A phenylalanine on one of the target's strands sits at the center of this site, ringed by binder side chains. The target is a venom polypeptide from Dolopus genitalis, and the binder is a 76-residue miniprotein. All structures and outcomes here come from calculations on the interface, with nothing measured in the lab.

Target sequence: MARFHITLACILLATACAAAPEHDQIGLSVEVIDDITEYLAKYPESEITPLRVVVSPIPPFRTRYVLGTRVKGDRVLAIRNDNVFYPTRRDIRLDLHYPQYGTGGIVTLIDIAVEQSSDLGRAYIVAGGIGQRQIKFVVEARDVYHLSTNTTIYGY

Starting binder: NIDKESFREFLREIRDMFAVIEFAYDFLKESGASDDVHVSIFDEDGNSYSMTFKQFKVVYKVMKELVKYLEEIEKQ

The two are predicted to dock like this:
């Protein structure tokens, strides 16, 4: 069976390489989960620090994940909007971190608005957090062919 | 001479990827995405191609014309 992905890869890579460098303060790494059962055993609900779900998923499946609260005098420290698309449904892990460069502000609130093709997801902190100058967090989406996130970090 | 079956397999793979690209384009356009948002497209092998929506619009146009051209050749 022949695969003809080289032409497509060349077109996409040439276009991506022509872009100006990005300077976002929230960094992203995307991973497709190969074995969901093994993955969930590795990251059980009892061993993660979850973000609070503000709005339950309703079609179109939209969820907000929140940690912390606004504080007088805080401001938007960083915003990032990511849109990920797959040819077939996948189980996805997004690893996000703030700050990507330099020293961050003290985080008061993280608010993640998510739209996805399923009602299966969670979000949790893996390092840093409220009251600290860094935060590392995960957004998971299961059984999706697209995932759209809008992350806002507040602080001072 | 190009093998007819190999060409049809190639065109099928291009169409399949374009379906993802077209869905992504329509989704981002309808949601009013700014030129600065991040777009990541994955292929069947799990390779990712990340760009801004501004760049992605160029990719969409190129892929649309490629599919159109290859479909015209298939008819010959």

That phenylalanine is the target's Phe85. The binder's first helix covers it, while the binder's first strand pairs with the target backbone from Asn81 to Phe85. Both binder helices also meet the target's N-terminal helix, around Phe4, Leu8 and Leu12. Each trial makes substitutions in the working design, the best binder so far, and is judged against it.

Problem: What happens with E44R, in a binder loop, and Y49D, on the second strand?

Solution: The pair is predicted to weaken binding. Tyr49 lies against the target's Leu12, whereas the short, charged Asp49 finds no lasting partner. Arg44 only grazes target Pro87 and Arg90, and the binder shifts. Lost hydrophobic contact is a plausible cause.

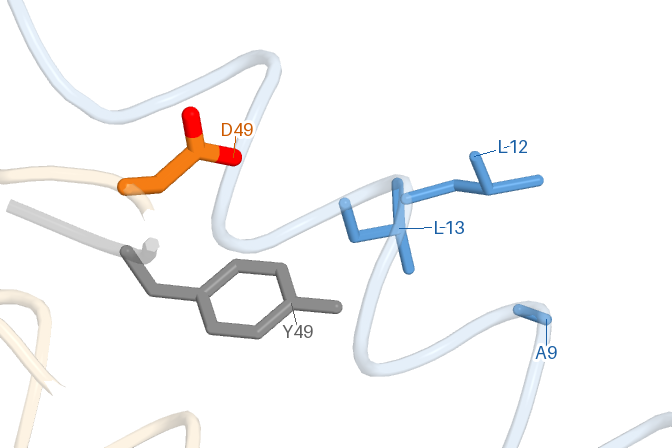
Y49D near target Ala9, Leu12 and Leu13, with the old side chain gray, the new one orange and target residues blue. Only one of the repeated predictions is pictured each time, with dashes for its possible hydrogen bonds; the discussion ignores those that don't recur across predictions.

Problem: How does the first helix respond to S6A and F10L?

Solution: Predicted binding is about the same, so the working design stays. Phe10 rests on the target's Phe4 and Thr7, while the smaller Leu10 just brushes Phe4. Ala6 loses serine's faint touch on Phe4. These contacts seem to contribute little.

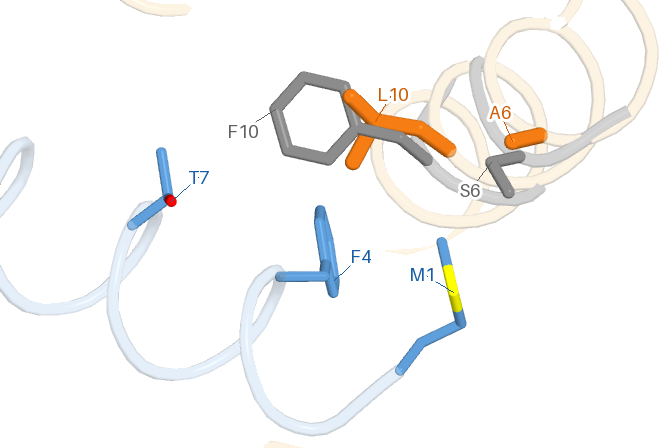
F10L and S6A with target Met1, Phe4 and Thr7.

Problem: What about S6W and F27R, in the same helix?

Solution: This variant is a poorer predicted binder. Trp6 reaches the target's Met1. Arg27 keeps Phe85 and forms a salt bridge with target Glu115, but gives up the ring's contacts with His146 and Ser148. Binder Phe23 also loses His146. The charge pair apparently cannot replace the aromatic packing.

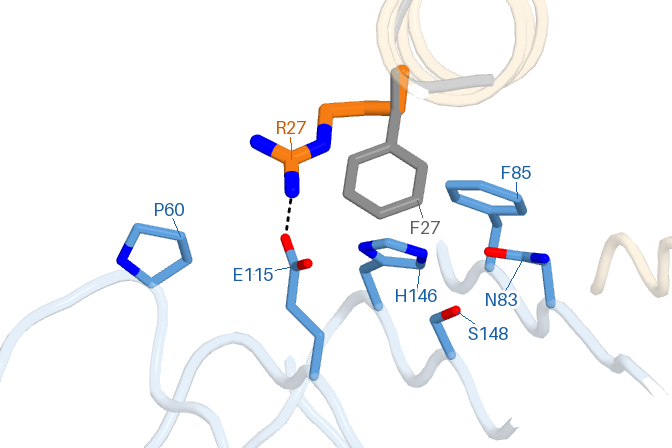
F27R among target Phe85, Glu115, His146 and Ser148.

Problem: What do H38N and S48Q, one on each strand, do?

Solution: They give a predicted gain and enter the working design. Asn38 keeps the strand pairing with target Asn81 and Asn83. It drops histidine's contacts with Asp24 and Arg80, but its amide hydrogen-bonds to the Asn81 backbone, which may steady the pairing. Gln48 skims target Val30. The binder also repositions, losing contacts with target Leu8 and Leu12, so credit is hard to assign.

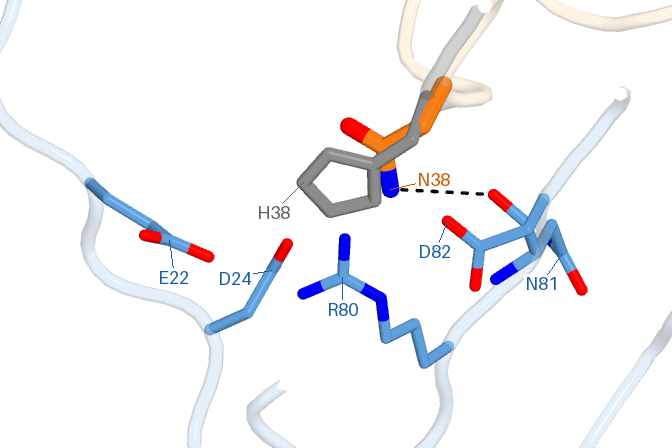
H38N beside target Asp24, Arg80, Asn81 and Asp82.

Problem: How do S40P, on the first strand, and V59P, in the second helix, fare?

Solution: The predicted loss is large, and no reliable bound arrangement emerges. Ser40 makes backbone hydrogen bonds with target Asn83 and Phe85, and Val59 now lies against target Leu13. Proline lacks a backbone NH, so it could disrupt both the strand pairing and the helix.

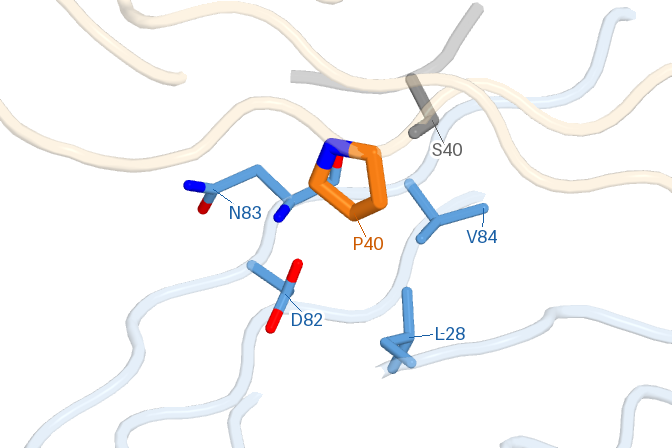
S40P, laid onto the earlier design's pose, near target Asp82, Asn83 and Val84.

Problem: What follows from L28V, in the first helix, and V37L, in the loop after it?

Solution: This exchange is computed to be strongly unfavorable, leaving the binder's placement uncertain. In the working design, Leu28 covers target Asn83 and Phe85, and Val37 meets Asn81. Shortening one and lengthening the other may spoil a close fit, though there are no dependable new contacts to confirm that.

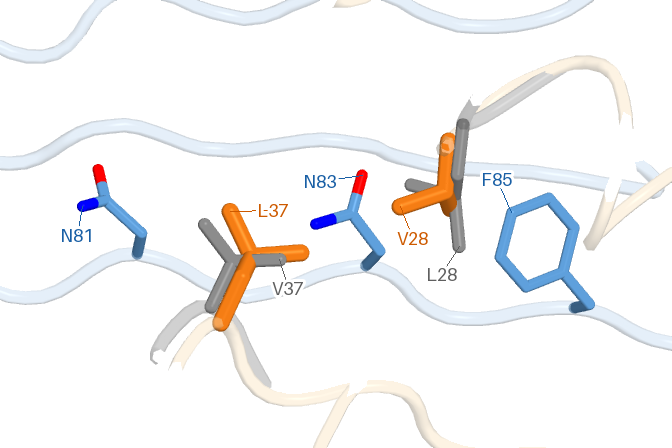
L28V and V37L by target Asn81, Asn83 and Phe85.

Problem: What comes of I14F, in the first helix, with N38A?

Solution: Predicted binding weakens. Position 14 trades target Ile6 for Thr7 as the binder moves. Ala38 retains its backbone bonds to target Asn83 but loses Asn81 and Asp82, suggesting that the asparagine helps fasten this end of the strand.

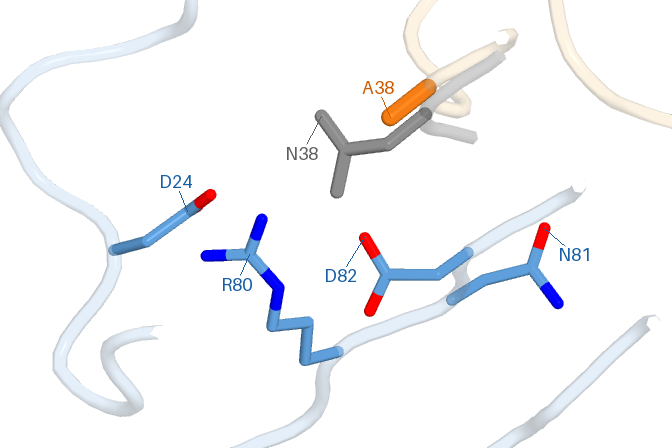
N38A near target Asp24, Arg80, Asn81 and Asp82.

Problem: How do the strands take F42L and M51W?

Solution: The result is a poorer predicted binder. Phe42 spans the target's Val30, Val84 and Tyr86, while Leu42 misses Val84. Trp51, like the methionine, hardly reaches the target. Binder Phe23 and Phe27 also lose target His146 and Glu115, respectively. Leucine may be too small for the patch.

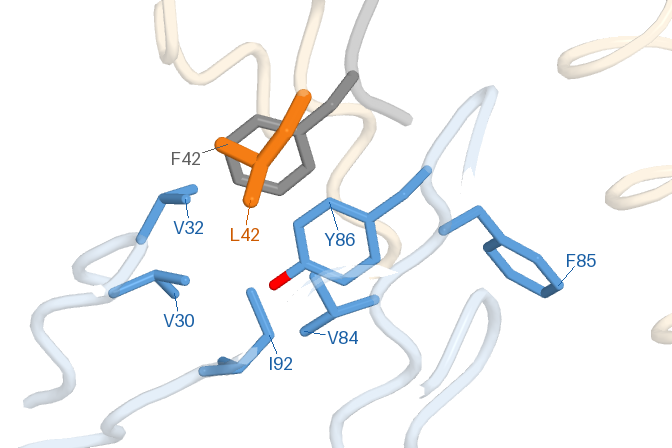
F42L with target Val30, Val84 and Tyr86.

Problem: What is the effect of A24V and Q55R, one in each helix?

Solution: Together they are predicted to diminish binding. Gln55 hydrogen-bonds to the backbone of target Cys17, whereas Arg55 only brushes that stretch. Val24 still touches target Phe85, but the binder shifts and, despite gains on the target's helix, its Val20 loses Phe85, Tyr86 and Pro87. Extra bulk at 24 may pry the surfaces apart.

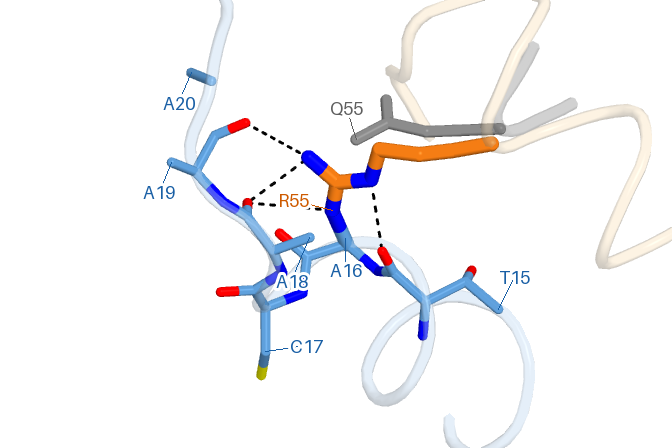
Q55R along target residues Thr15 to Ala20.

Problem: Where do S6E and F27Y, both in the first helix, lead?

Solution: They are predicted to strengthen binding, and both join the working design. Tyr27 preserves the ring's contacts with target Phe85, Glu115, His146 and Ser148 and adds hydrogen bonds to Glu115 and His146. That hydroxyl is the likeliest explanation, since Glu6 merely grazes target Phe4. The binder also resettles, bringing its Glu13, Met17 and Asp45 to target Phe4, Leu8 and His5, respectively.

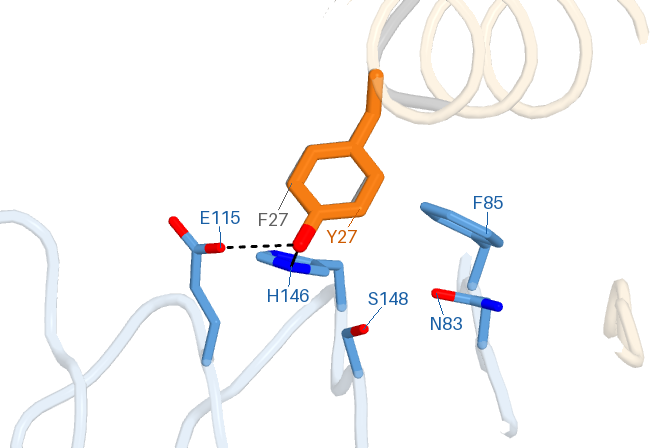
F27Y among target Phe85, Glu115, His146 and Ser148.

Problem: What do I14A and the loop substitution D45E change?

Solution: The computed effect is neutral. Ala14 meets the target's Phe4 in place of isoleucine's glancing contact with Leu8. The longer Glu45 loses aspartate's hydrogen bond to target His5, which therefore seems dispensable.

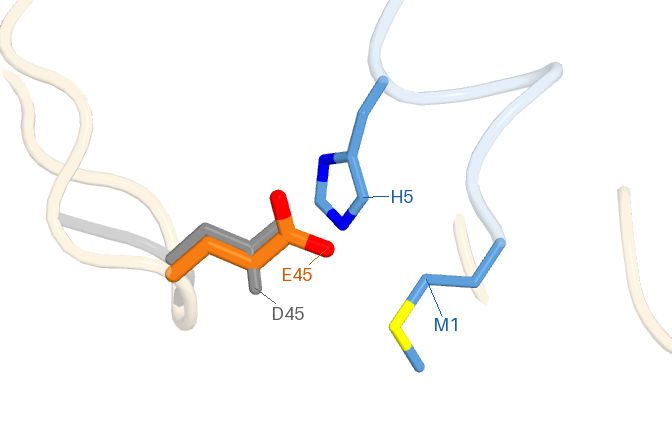
D45E near target Met1 and His5.

Problem: How does E44L fare with S50R, on the second strand?

Solution: Predicted binding holds level. Leu44 rests on the target's Pro87, as glutamate does. Unlike serine, Arg50 reaches across, hydrogen-bonding to the backbone of target Leu28, but it also nears the positive Arg80. The two effects may cancel.

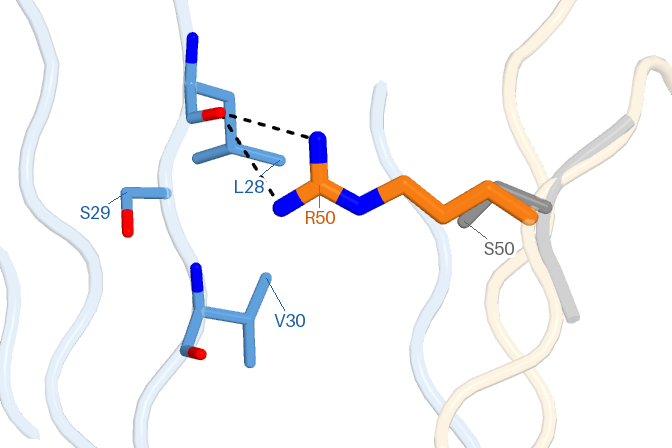
S50R beside target Leu28, Ser29 and Val30.

Problem: And if S50R is paired with I14A?

Solution: There is no clear predicted gain or loss. Ala14 has no persistent target contact. Arg50 now forms a salt bridge with target Glu22, still close to Arg80, whose repulsion could offset it.

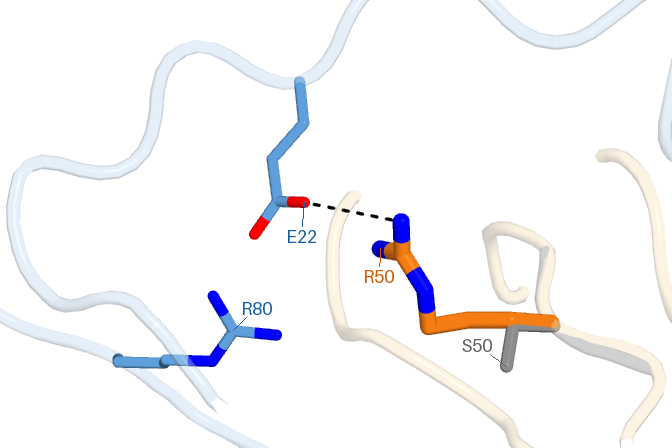
S50R with target Glu22 and Arg80.

Problem: What does D45E do alongside M63L, in the second helix?

Solution: Predicted binding is essentially unchanged. Glu45 lets go of the target's His5, and Leu63 loses methionine's contact with target Leu8. Both contacts appear peripheral.

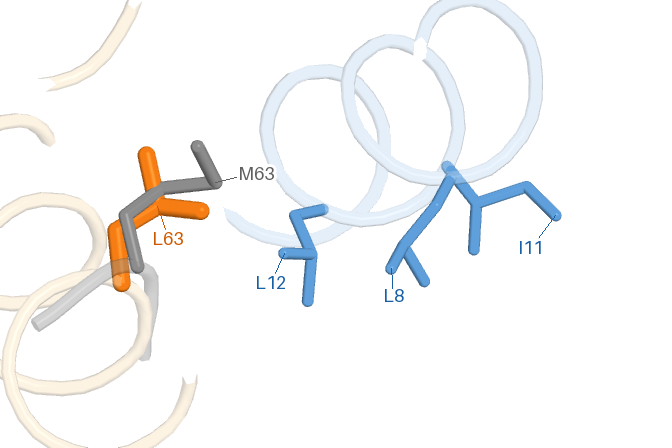
M63L near target Leu8, Ile11 and Leu12.

Problem: What about F42I with F56L, in the second helix?

Solution: The combination is computed to be unfavorable. Ile42 keeps target Val84, Tyr86 and the backbone bond to Phe85, but no longer reaches Val30. Binder Tyr49 and Met63 lose target Ala9 and Leu8. Position 56 makes no lasting target contact, though it could affect the binder's own packing.

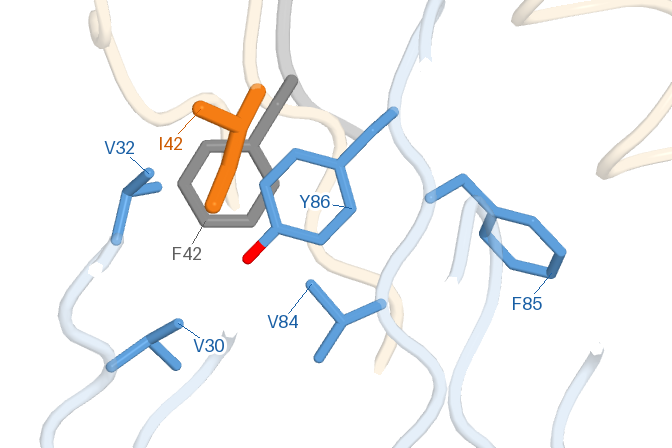
F42I with target Val30, Val84 and Tyr86.

Problem: How does F42I behave with Y69F, farther along that helix?

Solution: This too is a predicted loss. Ile42 again misses the target's Val30, and binder Gln48 reaching it does not compensate. Position 69 is off the interface. The recurring result points to the missing ring at 42, although that change is never tested alone.

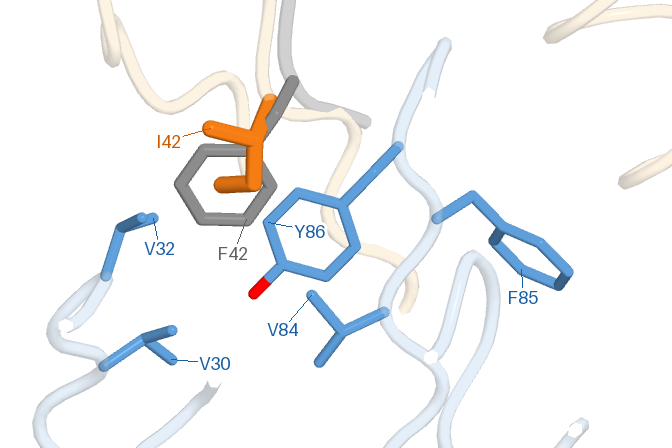
F42I beside target Val30, Val84, Phe85 and Tyr86.

Problem: What results from A24E and V59I?

Solution: They are predicted to weaken binding sharply. Glu24 puts a larger, charged group against target Phe85, and binder Val20 loses Phe85 and Pro87, much as with Val24. Ile59 meets target Leu13 instead of Leu12 and Thr15. Crowding and a poorly hydrated charge at 24 could explain the loss, but position 59 may share the blame.

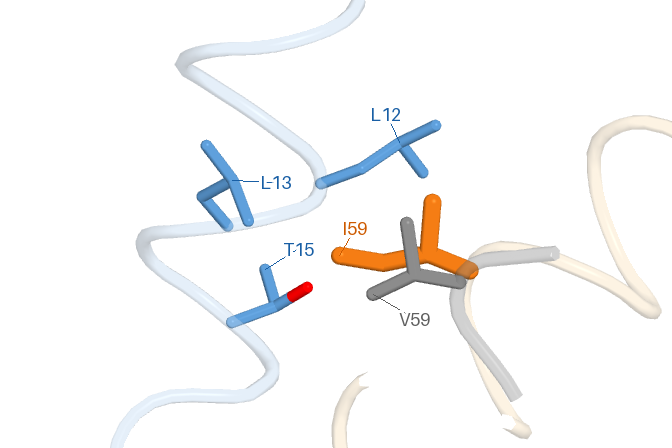
V59I near target Leu12, Leu13 and Thr15.

Problem: What happens when I14A accompanies S40T?

Solution: The variant is a comparable predicted binder and is not kept. Thr40, well suited to strands, preserves the backbone bonds to target Asn83 and Phe85 and the contact with Val84. Ala14 grazes target Leu8, as isoleucine does.

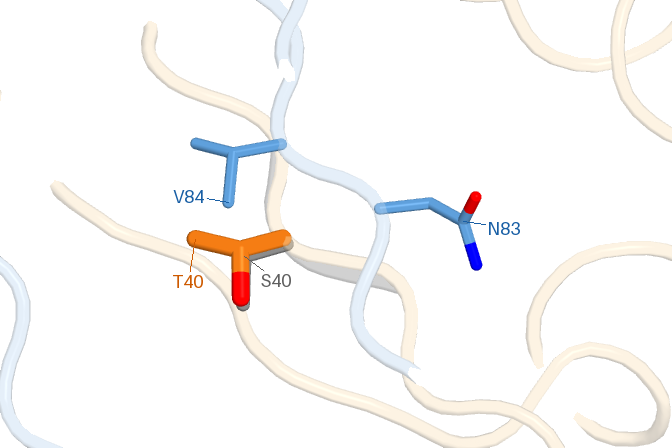
S40T against target Asn83 and Val84.

The best design overall carries S6E, F27Y, H38N and S48Q. It is a better predicted binder than the start, with a confidently modelled interface.

Final binder: NIDKEEFREFLREIRDMFAVIEFAYDYLKESGASDDVNVSIFDEDGNQYSMTFKQFKVVYKVMKELVKYLEEIEKQ

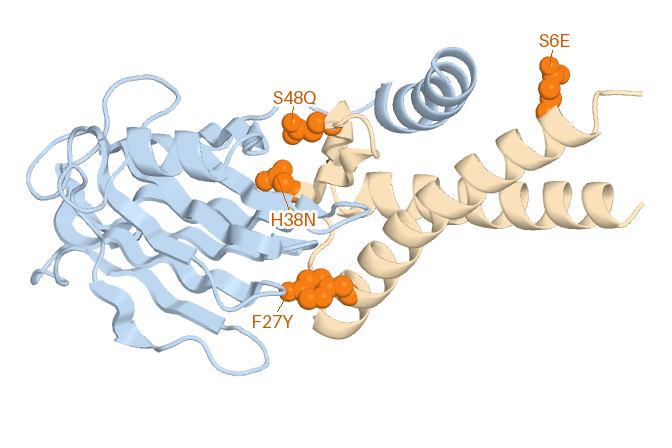
The final complex, with the target pale blue, the binder pale orange and side chains that differ from the start as orange spheres.

What does this target want? With the caution that every substitution comes in a pair, the predictions favor a close hydrophobic fit around its Phe85, from binder Val20, Phe23, a small Ala24 and Leu28. At binder position 27 they favor tyrosine, whose ring covers Phe85 while its hydroxyl can engage target Glu115 and His146. They also favor an intact binder strand from 38 to 42: asparagine at 38, serine or threonine at 40, and phenylalanine at 42 to span target Val30, Val84 and Tyr86.

Binder positions 6, 10, 14, 45, 50 and 63 look more forgiving, while Val37, Tyr49 and Val59 are safest left alone. The predictions argue against proline in the paired strand or second helix, bulk or charge at 24, arginine at 27 and smaller aliphatic side chains at 42.